# Reading the interface between a minibinder and the Lj965 prophage protein

The starting design is a 70-residue minibinder that lays its third β-strand alongside a strand of its target, the Lj965 prophage protein from Lactobacillus. All structures and binding outcomes here are computed predictions, with no measurements behind them.

Target sequence: MYSLKISGTVLNPAPQTMQVAIQDIDAKATRDAQGLLHRDRVATKRKINLSFGALTVSECARILASVKAEFFNVEYLDPETGQNKSGTFYVGDRTAPVYSFVDSVPVWKGLSFDLIEQ

Starting binder: DERRRFRIRSITLFENGDLMVTGRKGKDRRALFMPYDSIENVEKAISDFFPDISEEEMEKARAKLKELAQ

Modelled complex:
Amino acid sequence: MYSLKISGTVLNPAPQTMQVAIQDIDAKATRDAQGLLHRDRVATKRKINLSFGALTVSECARILASVKAEFFNVEYLDPETGQNKSGTFYVGDRTAPVYSFVDSVPVWKGLSFDLIEQ
Amino acid sequence: DERRRFRIRSITLFENGDLMVTGRKGKDRRALFMPYDSIENVEKAISDFFPDISEEEMEKARAKLKELAQ
């Protein structure tokens, strides 16, 4: 399973699935005095979706508490470089988990949310 | 047209049994990390996260997944 650090702490339990989307945000195109087109990229932004398997009540609460701050640091494996990177993220879209029972034990299923790079 | 459909760039199997699948559609670059629990589950996840992938690209991905299972 993949591991992430949020505010320096490894997210536990680890997500079942991680999806990373990387978008280049282009700057406007400009031309220099010789007419040569320059196109500068303003930024590259990452969006990370995390999906979890069944979680105990305490595990779900811990995960949600770890992303409660408006902004937080995330360390993750960057797929473009194969190296760990860190950045400042916030929570975007989330899917409400469904409360259910497995062998009479209450669990949350289907917790999913986005981490969006500031 | 490559800019209109996702193309798979790589499929990597890590020693711990997890996969990383990368793909691209123009400026939209994506990586899917999931356990390699079955080819069927991975194909479904690829279809969901890389929409508009062609049947040809999916067949190439399937062949690579079978190779990695050996």
């Amino acid at each position: 399973m993949y591991s992430l650090k949020i505010s320096g702490t490894v997210l536990n339990p680890a997500p079942q699935t991680m999806q990373v989307a990387i978008q280049d945000i282009d700057a406007k195109a400009t031309r220099d005095a010789q007419g040569l087109l320059h196109r500068d990229r303003v930024a590259t932004k990452r969006k990370i979706n995390l999906s979890f398997g069944a979680l105990t009540v305490s595990e779900c609460a811990r995960i949600l508490a770890s992303v409660k701050a408006e902004f937080f640091n995330v360390e993750y494996l960057d797929p473009e470089t194969g190296q760990n990177k860190s950045g400042t993220f916030y929570v975007g879209d989330r899917t409400a988990p469904v409360y259910s029972f497995v062998d009479s034990v209450p669990v949350w299923k289907g917790l999913s949310f986005d981490l969006i790079e500031q | 047209d490559e800019r209109r459909r996702f193309r798979i760039r790589s499929i990597t199997l890590f020693e711990n049994g997890d996969l990383m699948v990368t793909g691209r559609k123009g400026k939209d670059r994506r990586a899917l990390f999931m356990p390699y629990d079955s080819i069927e589950n991975v194909e479904k996840a690829i279809s969901d996260f890389f929409p508009d992938i062609s049947e040809e690209e999916m067949e190439k991905a399937r062949a690579k997944l079978k190779e990695l299972a050996q």

Binder residues Arg29, Ala31 and Phe33 form backbone hydrogen bonds with target Ile22, Val20 and Met18, respectively. The preceding loop, second strand and first helix add contacts around this pairing. Each variant is compared with the baseline, the best design so far. Target residues are always labelled as such; all others belong to the binder.

## The paired strand and its flanks

The first variant is Lys27→Ala/Leu32→Phe/Phe33→Leu. Lys27 forms a salt bridge with target Asp26, Leu32 grazes the target strand, and Phe33 rests against target Tyr2, Met18, Val20 and Leu77. For predicted binding, the combination is severely detrimental. No reliable bound arrangement emerges. Losing a charge pair and an aromatic contact could explain this, but the changes cannot be judged separately.

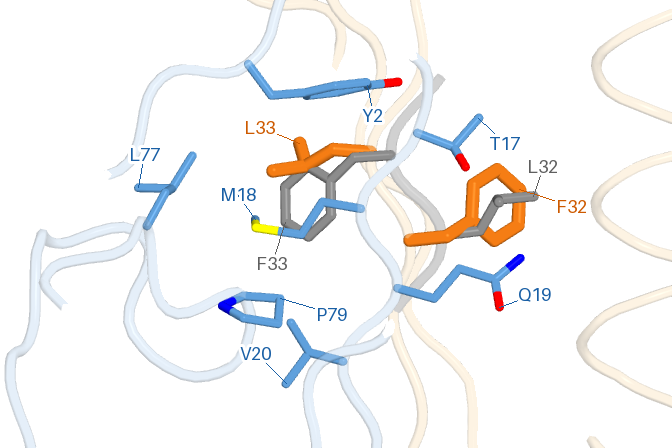
Phe33→Leu and Leu32→Phe near target Tyr2, Met18 and Gln19, with old side chains gray, new ones orange and target residues blue. In every panel, a dashed line is a polar contact in that particular model; the text counts only contacts that most of the models share.

Consider Asp18→Val/Phe49→Met. Asp18, in the second strand, hydrogen-bonds to the backbone of target Met1 and touches target Tyr2; Phe49, in the first helix, meets target Gln19 and Val20. Relative to the baseline, predicted affinity is lowered. Val18 keeps only target Tyr2 and Met49 only target Gln19, so either the missing hydrogen bond or the reduced packing may be responsible.

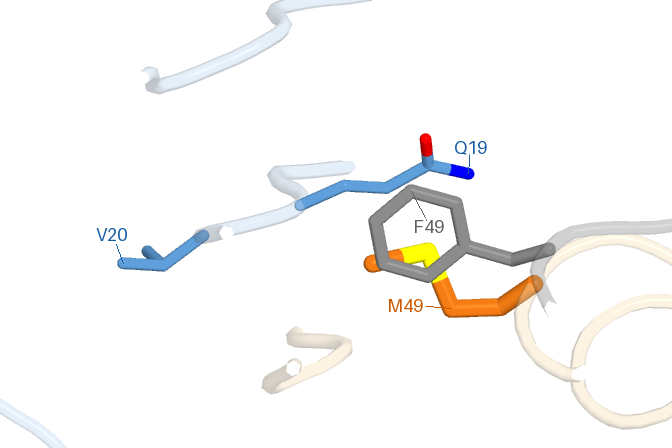
Phe49→Met beside target Gln19 and Val20.

Lys27→Leu/Arg29→Gly/Ala31→Ser alters the lysine paired with target Asp26, the arginine paired with target Asp24 and Glu80, and the alanine touching target Pro79. Carrying these changes, the binder is predicted to interact far more weakly than the baseline. Its placement becomes uncertain. Removing positive charge opposite an acidic patch is a plausible cause, though glycine may also loosen the strand.

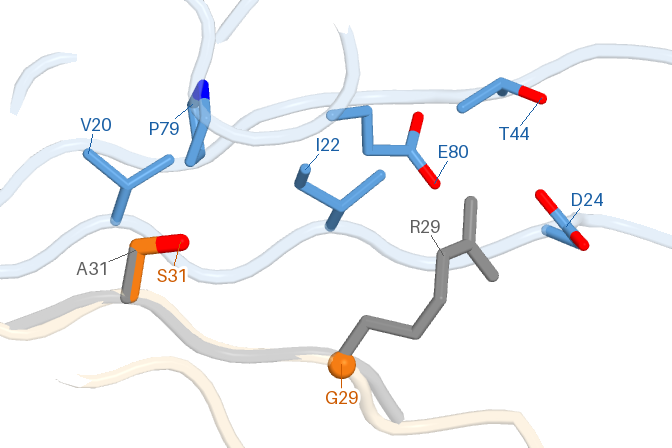
Arg29→Gly and Ala31→Ser, superimposed on the baseline pose, near target Asp24, Pro79 and Glu80.

In Asp28→Asn/Phe33→Ile, the original aspartate only brushes target Ile22 and Gln23, while the phenylalanine occupies the hydrophobic patch around target Met18. Predicted binding is essentially preserved, and the starting design remains the baseline. Ile33 retains target Tyr2 and Met18 but loses target Val20 and Leu77. New contacts, Asn28 with target Gln23 and Pro35 with target Gln16, may compensate.

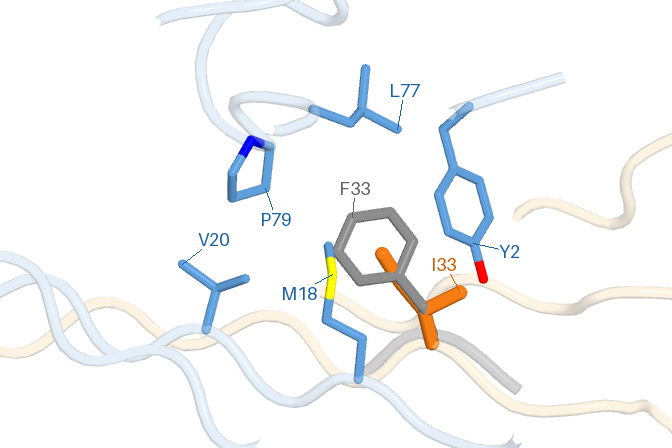
Phe33→Ile among target Tyr2, Met18, Val20 and Leu77.

Lys27→Arg/Phe49→Tyr changes the loop residue facing target Asp26 and the helix residue lying against target Gln19 and Val20. The takeaway is that predicted binding improves, making this the new baseline. Arg27 keeps the salt bridge and adds packing and a backbone hydrogen bond with target Asp24. Tyr49 hydrogen-bonds to target Thr17 and Asn49, polar partners suited to its added hydroxyl. Either change, or both, could supply the gain.

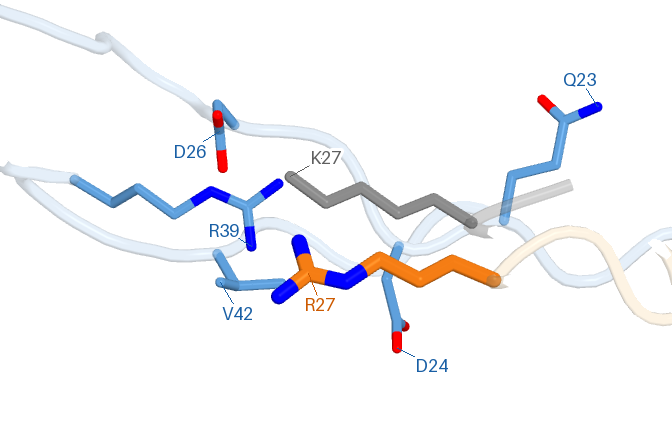
Lys27→Arg near target Gln23, Asp24 and Asp26.

## Along the third strand and into the loops

Met34→Leu/Pro35→Leu sits at the end of the third strand, where Met34 now touches target Thr17 and Pro35 touches target Tyr2. As far as modelled binding goes, the pair is strongly detrimental. Leu34 merely skims target Gln16, Leu35 finds no lasting partner, and distant Asp28 loses its hold on target Gln23. Replacing the rigid proline may disturb how the whole strand lies, although its role is not isolated.

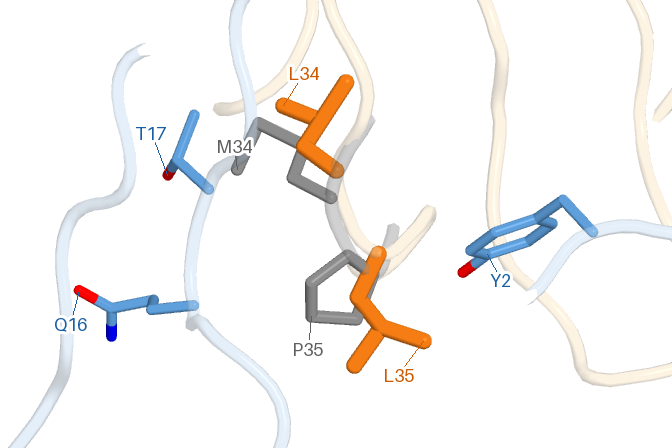
Met34→Leu and Pro35→Leu near target Tyr2, Gln16 and Thr17.

Take Arg30→Tyr, at a strand position lying over target Gln19 and Ala21. Predicted affinity is raised, and Tyr30 joins the baseline. The ring touches the same residues, while Leu32 gains contact with target Gln19 and Tyr49 packs against target Thr17. An aromatic side chain, which favors β-structure, probably suits this uncharged surface better than a flexible, charged one.

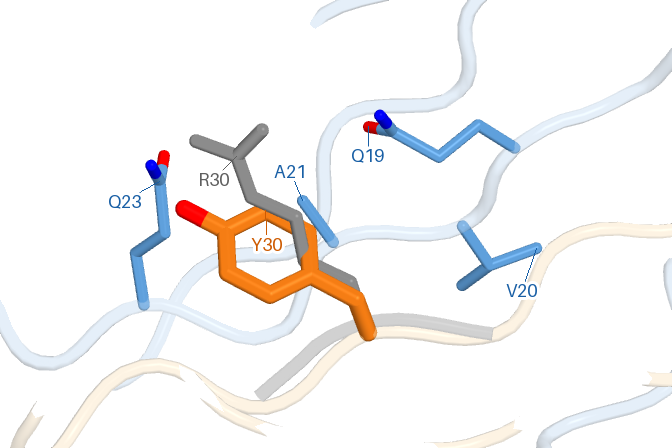
Arg30→Tyr beside target Gln19, Ala21 and Gln23.

Tyr36→Phe removes a hydroxyl from a loop residue with no persistent target contact. With this change, the predicted interaction roughly matches that of the baseline, which keeps Tyr36. Phe36 also stays clear of the target, presumably explaining the indifference.

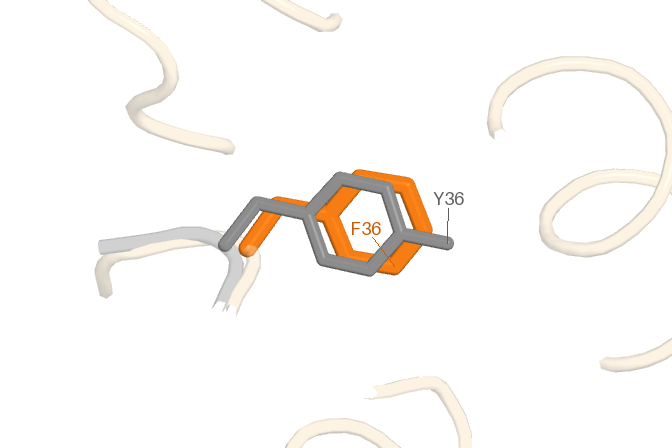
Tyr36→Phe, with no target residue near enough to show.

Tyr30→Phe makes the same substitution on the ring covering target Gln19 and Ala21. Computed binding is about preserved, and Tyr30 stays. Phe30 maintains both contacts, suggesting that the ring matters here and the hydroxyl is dispensable.

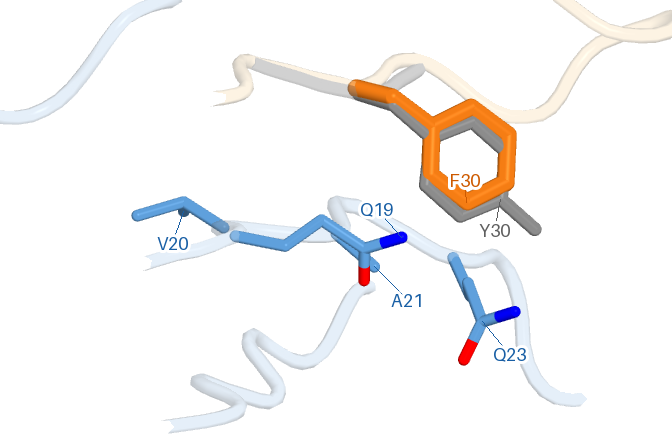
Tyr30→Phe beside target Gln19 and Ala21.

Asn16→Ile replaces a polar loop residue that touches target Met1. The result is that predicted binding holds steady, and the change is not retained. Ile16 also touches target Met1, so this peripheral contact seems to gain little from added hydrophobicity.

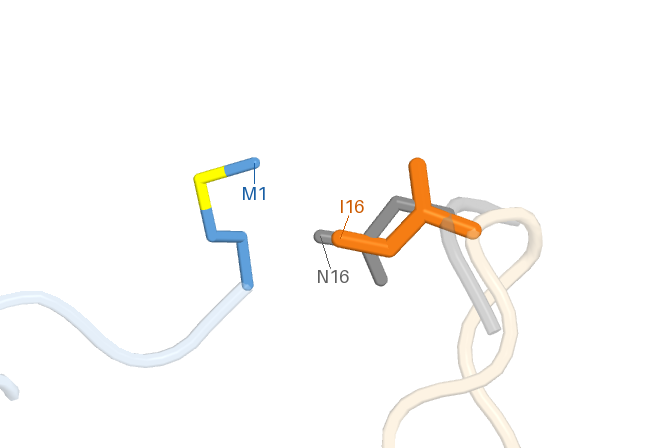
Asn16→Ile next to target Met1.

## The helix contact and the middle of the strand

Tyr49→Gln replaces the helix residue that hydrogen-bonds to target Thr17 and Asn49 and packs against both, as well as target Gln19. For predicted binding, the change is neutral, and Tyr49 remains. Gln49 gives up the packing but hydrogen-bonds to target Gln19 and Asn49. This polar surface apparently accepts an amide in place of a hydroxyl-bearing ring.

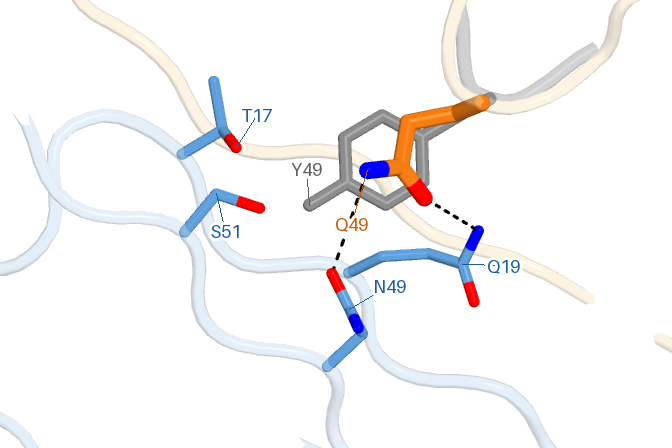
Tyr49→Gln facing target Thr17, Gln19, Asn49 and Ser51.

Now consider Asp1→Ser/Gly23→Ala/Ala31→Gly. Neither the terminal Asp1 nor Gly23, in the second strand, has a steady target partner; Ala31 pairs with target Val20 and touches target Pro79. Predicted affinity rises, and all three changes enter the baseline. Gly31 keeps the backbone pairing, while Met20 and Phe33 take over the contact with target Pro79. Removing the methyl group may let them approach, and Ala23 may stiffen its own strand, but neither effect is isolated.

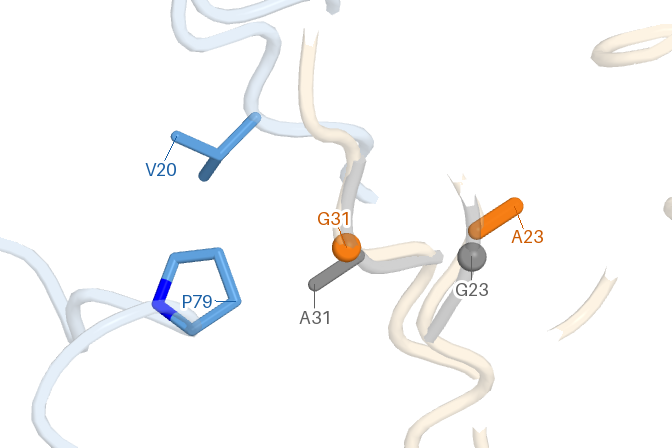
Ala31→Gly and Gly23→Ala, shown with target Val20 and Pro79.

## The acidic patch and its neighbors

Arg29→Glu reverses the charge of the residue that lies against target Ile22 and forms salt bridges with target Asp24 and Glu80. Carrying it, the binder has a far weaker predicted interaction than the baseline. No dependable pose is found. Glutamate probably turns attraction into repulsion, and as a lone change it gives the clearest evidence that this patch favors a positive partner.

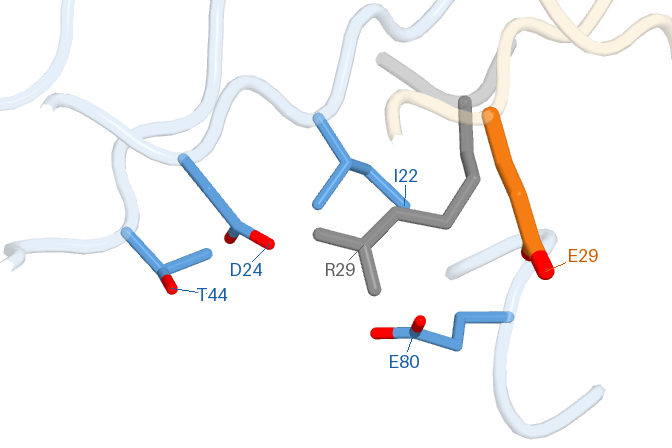
Arg29→Glu, superimposed on the baseline pose, near target Ile22, Asp24 and Glu80.

Tyr30→Ala/Gly31→Ala/Lys66→Glu involves the ring over target Ala21, the glycine paired with target Val20, and a second-helix lysine with no regular target contact. Predicted binding is impaired. Ala30 touches target Gln19 and Ala21, while Ala31 regains target Pro79 as Met20 and Phe33 lose it. The smaller surface at position 30 or this rearrangement may be costly, and an indirect effect of Glu66 cannot be excluded.

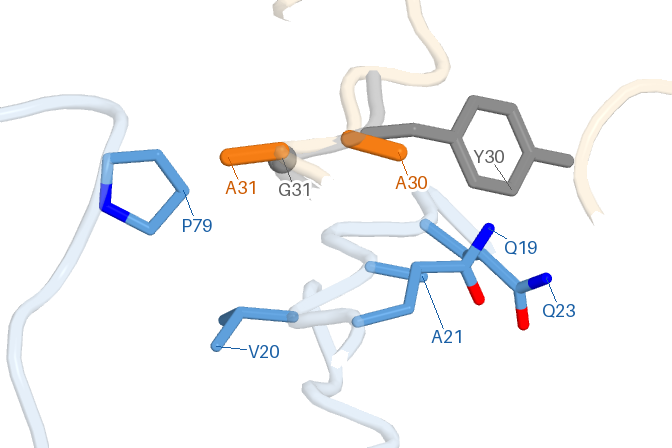
Tyr30→Ala and Gly31→Ala near target Gln19, Val20, Ala21 and Pro79.

In Arg27→Leu/Tyr30→Glu, the outgoing arginine rests against target Asp24 and the tyrosine against target Ala21. The upshot is that predicted binding deteriorates sharply. Leu27 scarcely reaches the target, and although Glu30 hydrogen-bonds to target Gln19, Tyr49 loses its bond to target Thr17. Both changes make the binder more negative, which is probably unfavorable near the acidic patch.

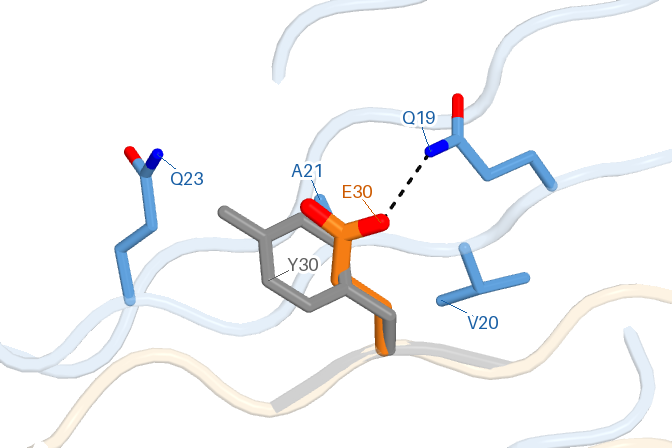
Tyr30→Glu beside target Gln19, Ala21 and Gln23.

## The polar surface and the hydrophobic patch

Asp28→Ile/Gly31→Ala/Tyr49→Asn alters the contact with target Gln23, the backbone partner of target Val20, and the tyrosine bonded to target Thr17 and Asn49. In terms of predicted binding, the set is neutral, leaving the baseline unchanged. Ile28 still meets target Gln23, Ala31 touches target Pro79, and the binder's new Asn49 hydrogen-bonds to target Gln19. Another polar residue thus seems acceptable on the helix, and alanine at position 31 is tolerated in this company.

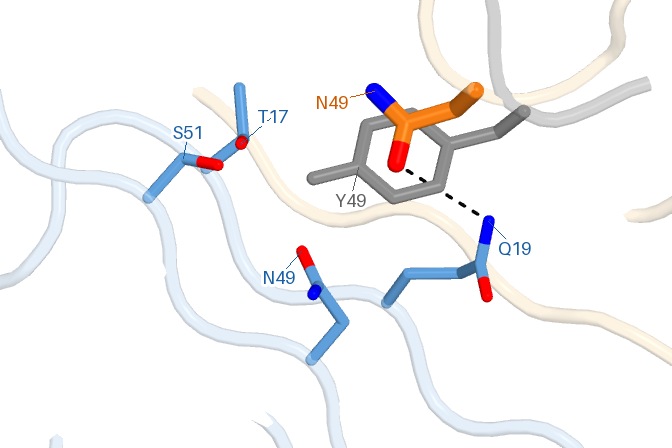
Binder Tyr49→Asn facing target Thr17, Gln19 and Asn49.

Consider Phe33→Ile/Tyr49→Phe. Phe33 now contacts target Tyr2, Met18, Leu77 and Pro79, while Tyr49 bonds to target Thr17 and Asn49. Against the baseline, computed affinity is lowered. Ile33 loses target Pro79, and Phe49 keeps its packing but lacks the hydrogen bonds. Since isoleucine is tolerated in an earlier variant, the missing hydroxyl may contribute, or the ring at position 33 may matter more now that it reaches the proline.

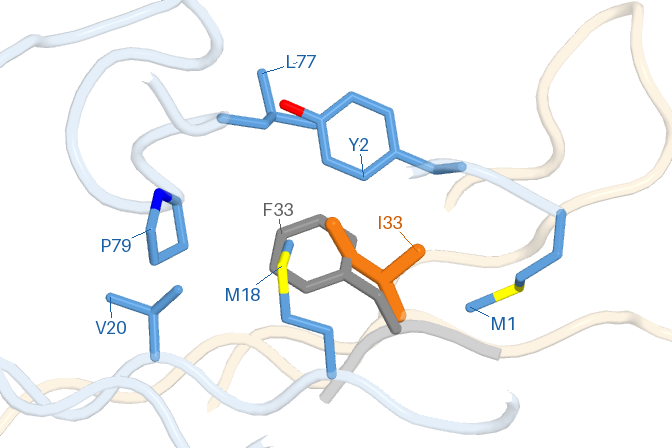
Phe33→Ile among target Tyr2, Met18, Leu77 and Pro79.

Asn16→Thr/Asp28→Leu/Phe33→Trp changes residues that respectively graze target Met1, touch target Gln23 and cover the hydrophobic patch. So altered, the binder is expected to interact much more weakly than the baseline. Thr16 and Leu28 meet the same partners, while Trp33 keeps target Tyr2, Met18 and Leu77 but loses target Pro79. The larger ring may fit poorly, though these modest contact differences do not explain so large a drop.

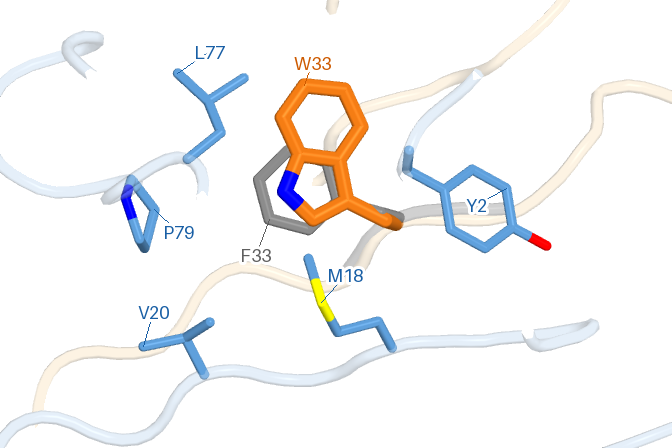
Phe33→Trp among target Tyr2, Met18, Leu77 and Pro79.

Tyr30→Arg/Phe33→Ile replaces both the ring over target Ala21 and the ring in the hydrophobic patch. Predicted binding is greatly impaired. Arg30 keeps target Ala21 and adds a hydrogen bond to target Gln19, but Ile33 loses target Pro79 and Asp28 leaves target Gln23. Undoing the favorable change at position 30 probably compounds the reduced packing at position 33.

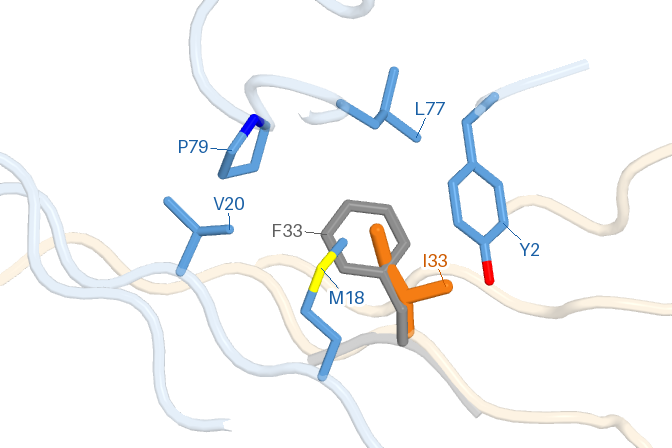
Phe33→Ile near target Tyr2, Met18, Val20, Leu77 and Pro79.

## What the target wants from a binder

The best design carries Asp1→Ser/Gly23→Ala/Lys27→Arg/Arg30→Tyr/Ala31→Gly/Phe49→Tyr. Its interface is modelled with confidence, and it is predicted to bind far better than the starting design.

Final binder: SERRRFRIRSITLFENGDLMVTARKGRDRYGLFMPYDSIENVEKAISDYFPDISEEEMEKARAKLKELAQ

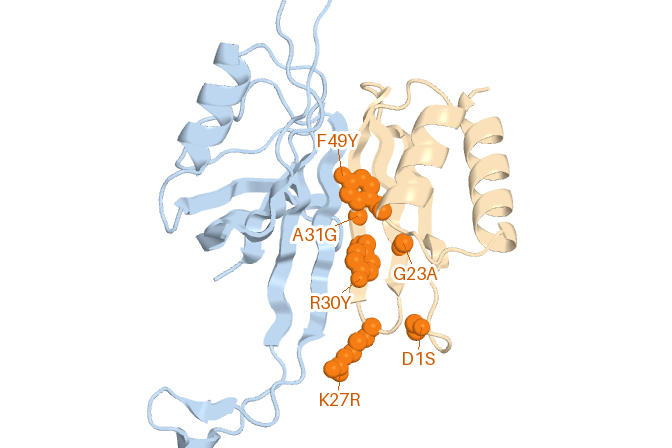
The final complex, with the target pale blue, the binder pale orange and side chains that differ from the start as orange spheres.

The predictions favor a strand whose positions 29, 31 and 33 pair with the backbone of target Ile22, Val20 and Met18. At one end they favor positive side chains, above all Arg29 against target Asp24 and Glu80, with Arg27 nearby. At the other they favor Phe33 against target Tyr2, Met18, Leu77 and Pro79. Between these, position 30 does best with tyrosine or phenylalanine over target Ala21, and position 31 accommodates glycine or, in some settings, alanine. On the helix, position 49 appears to prefer a hydrogen-bonding side chain such as tyrosine or glutamine.

The same predictions argue against removing positive charge or adding negative charge near the acidic patch, and against replacing Met34 and Pro35 together with leucines. Substitutes for Phe33, all tried alongside other changes, at best leave predicted binding about level. The single changes at loop positions 16 and 36 make little difference, so the paired strand and its immediate neighbors deserve the most attention.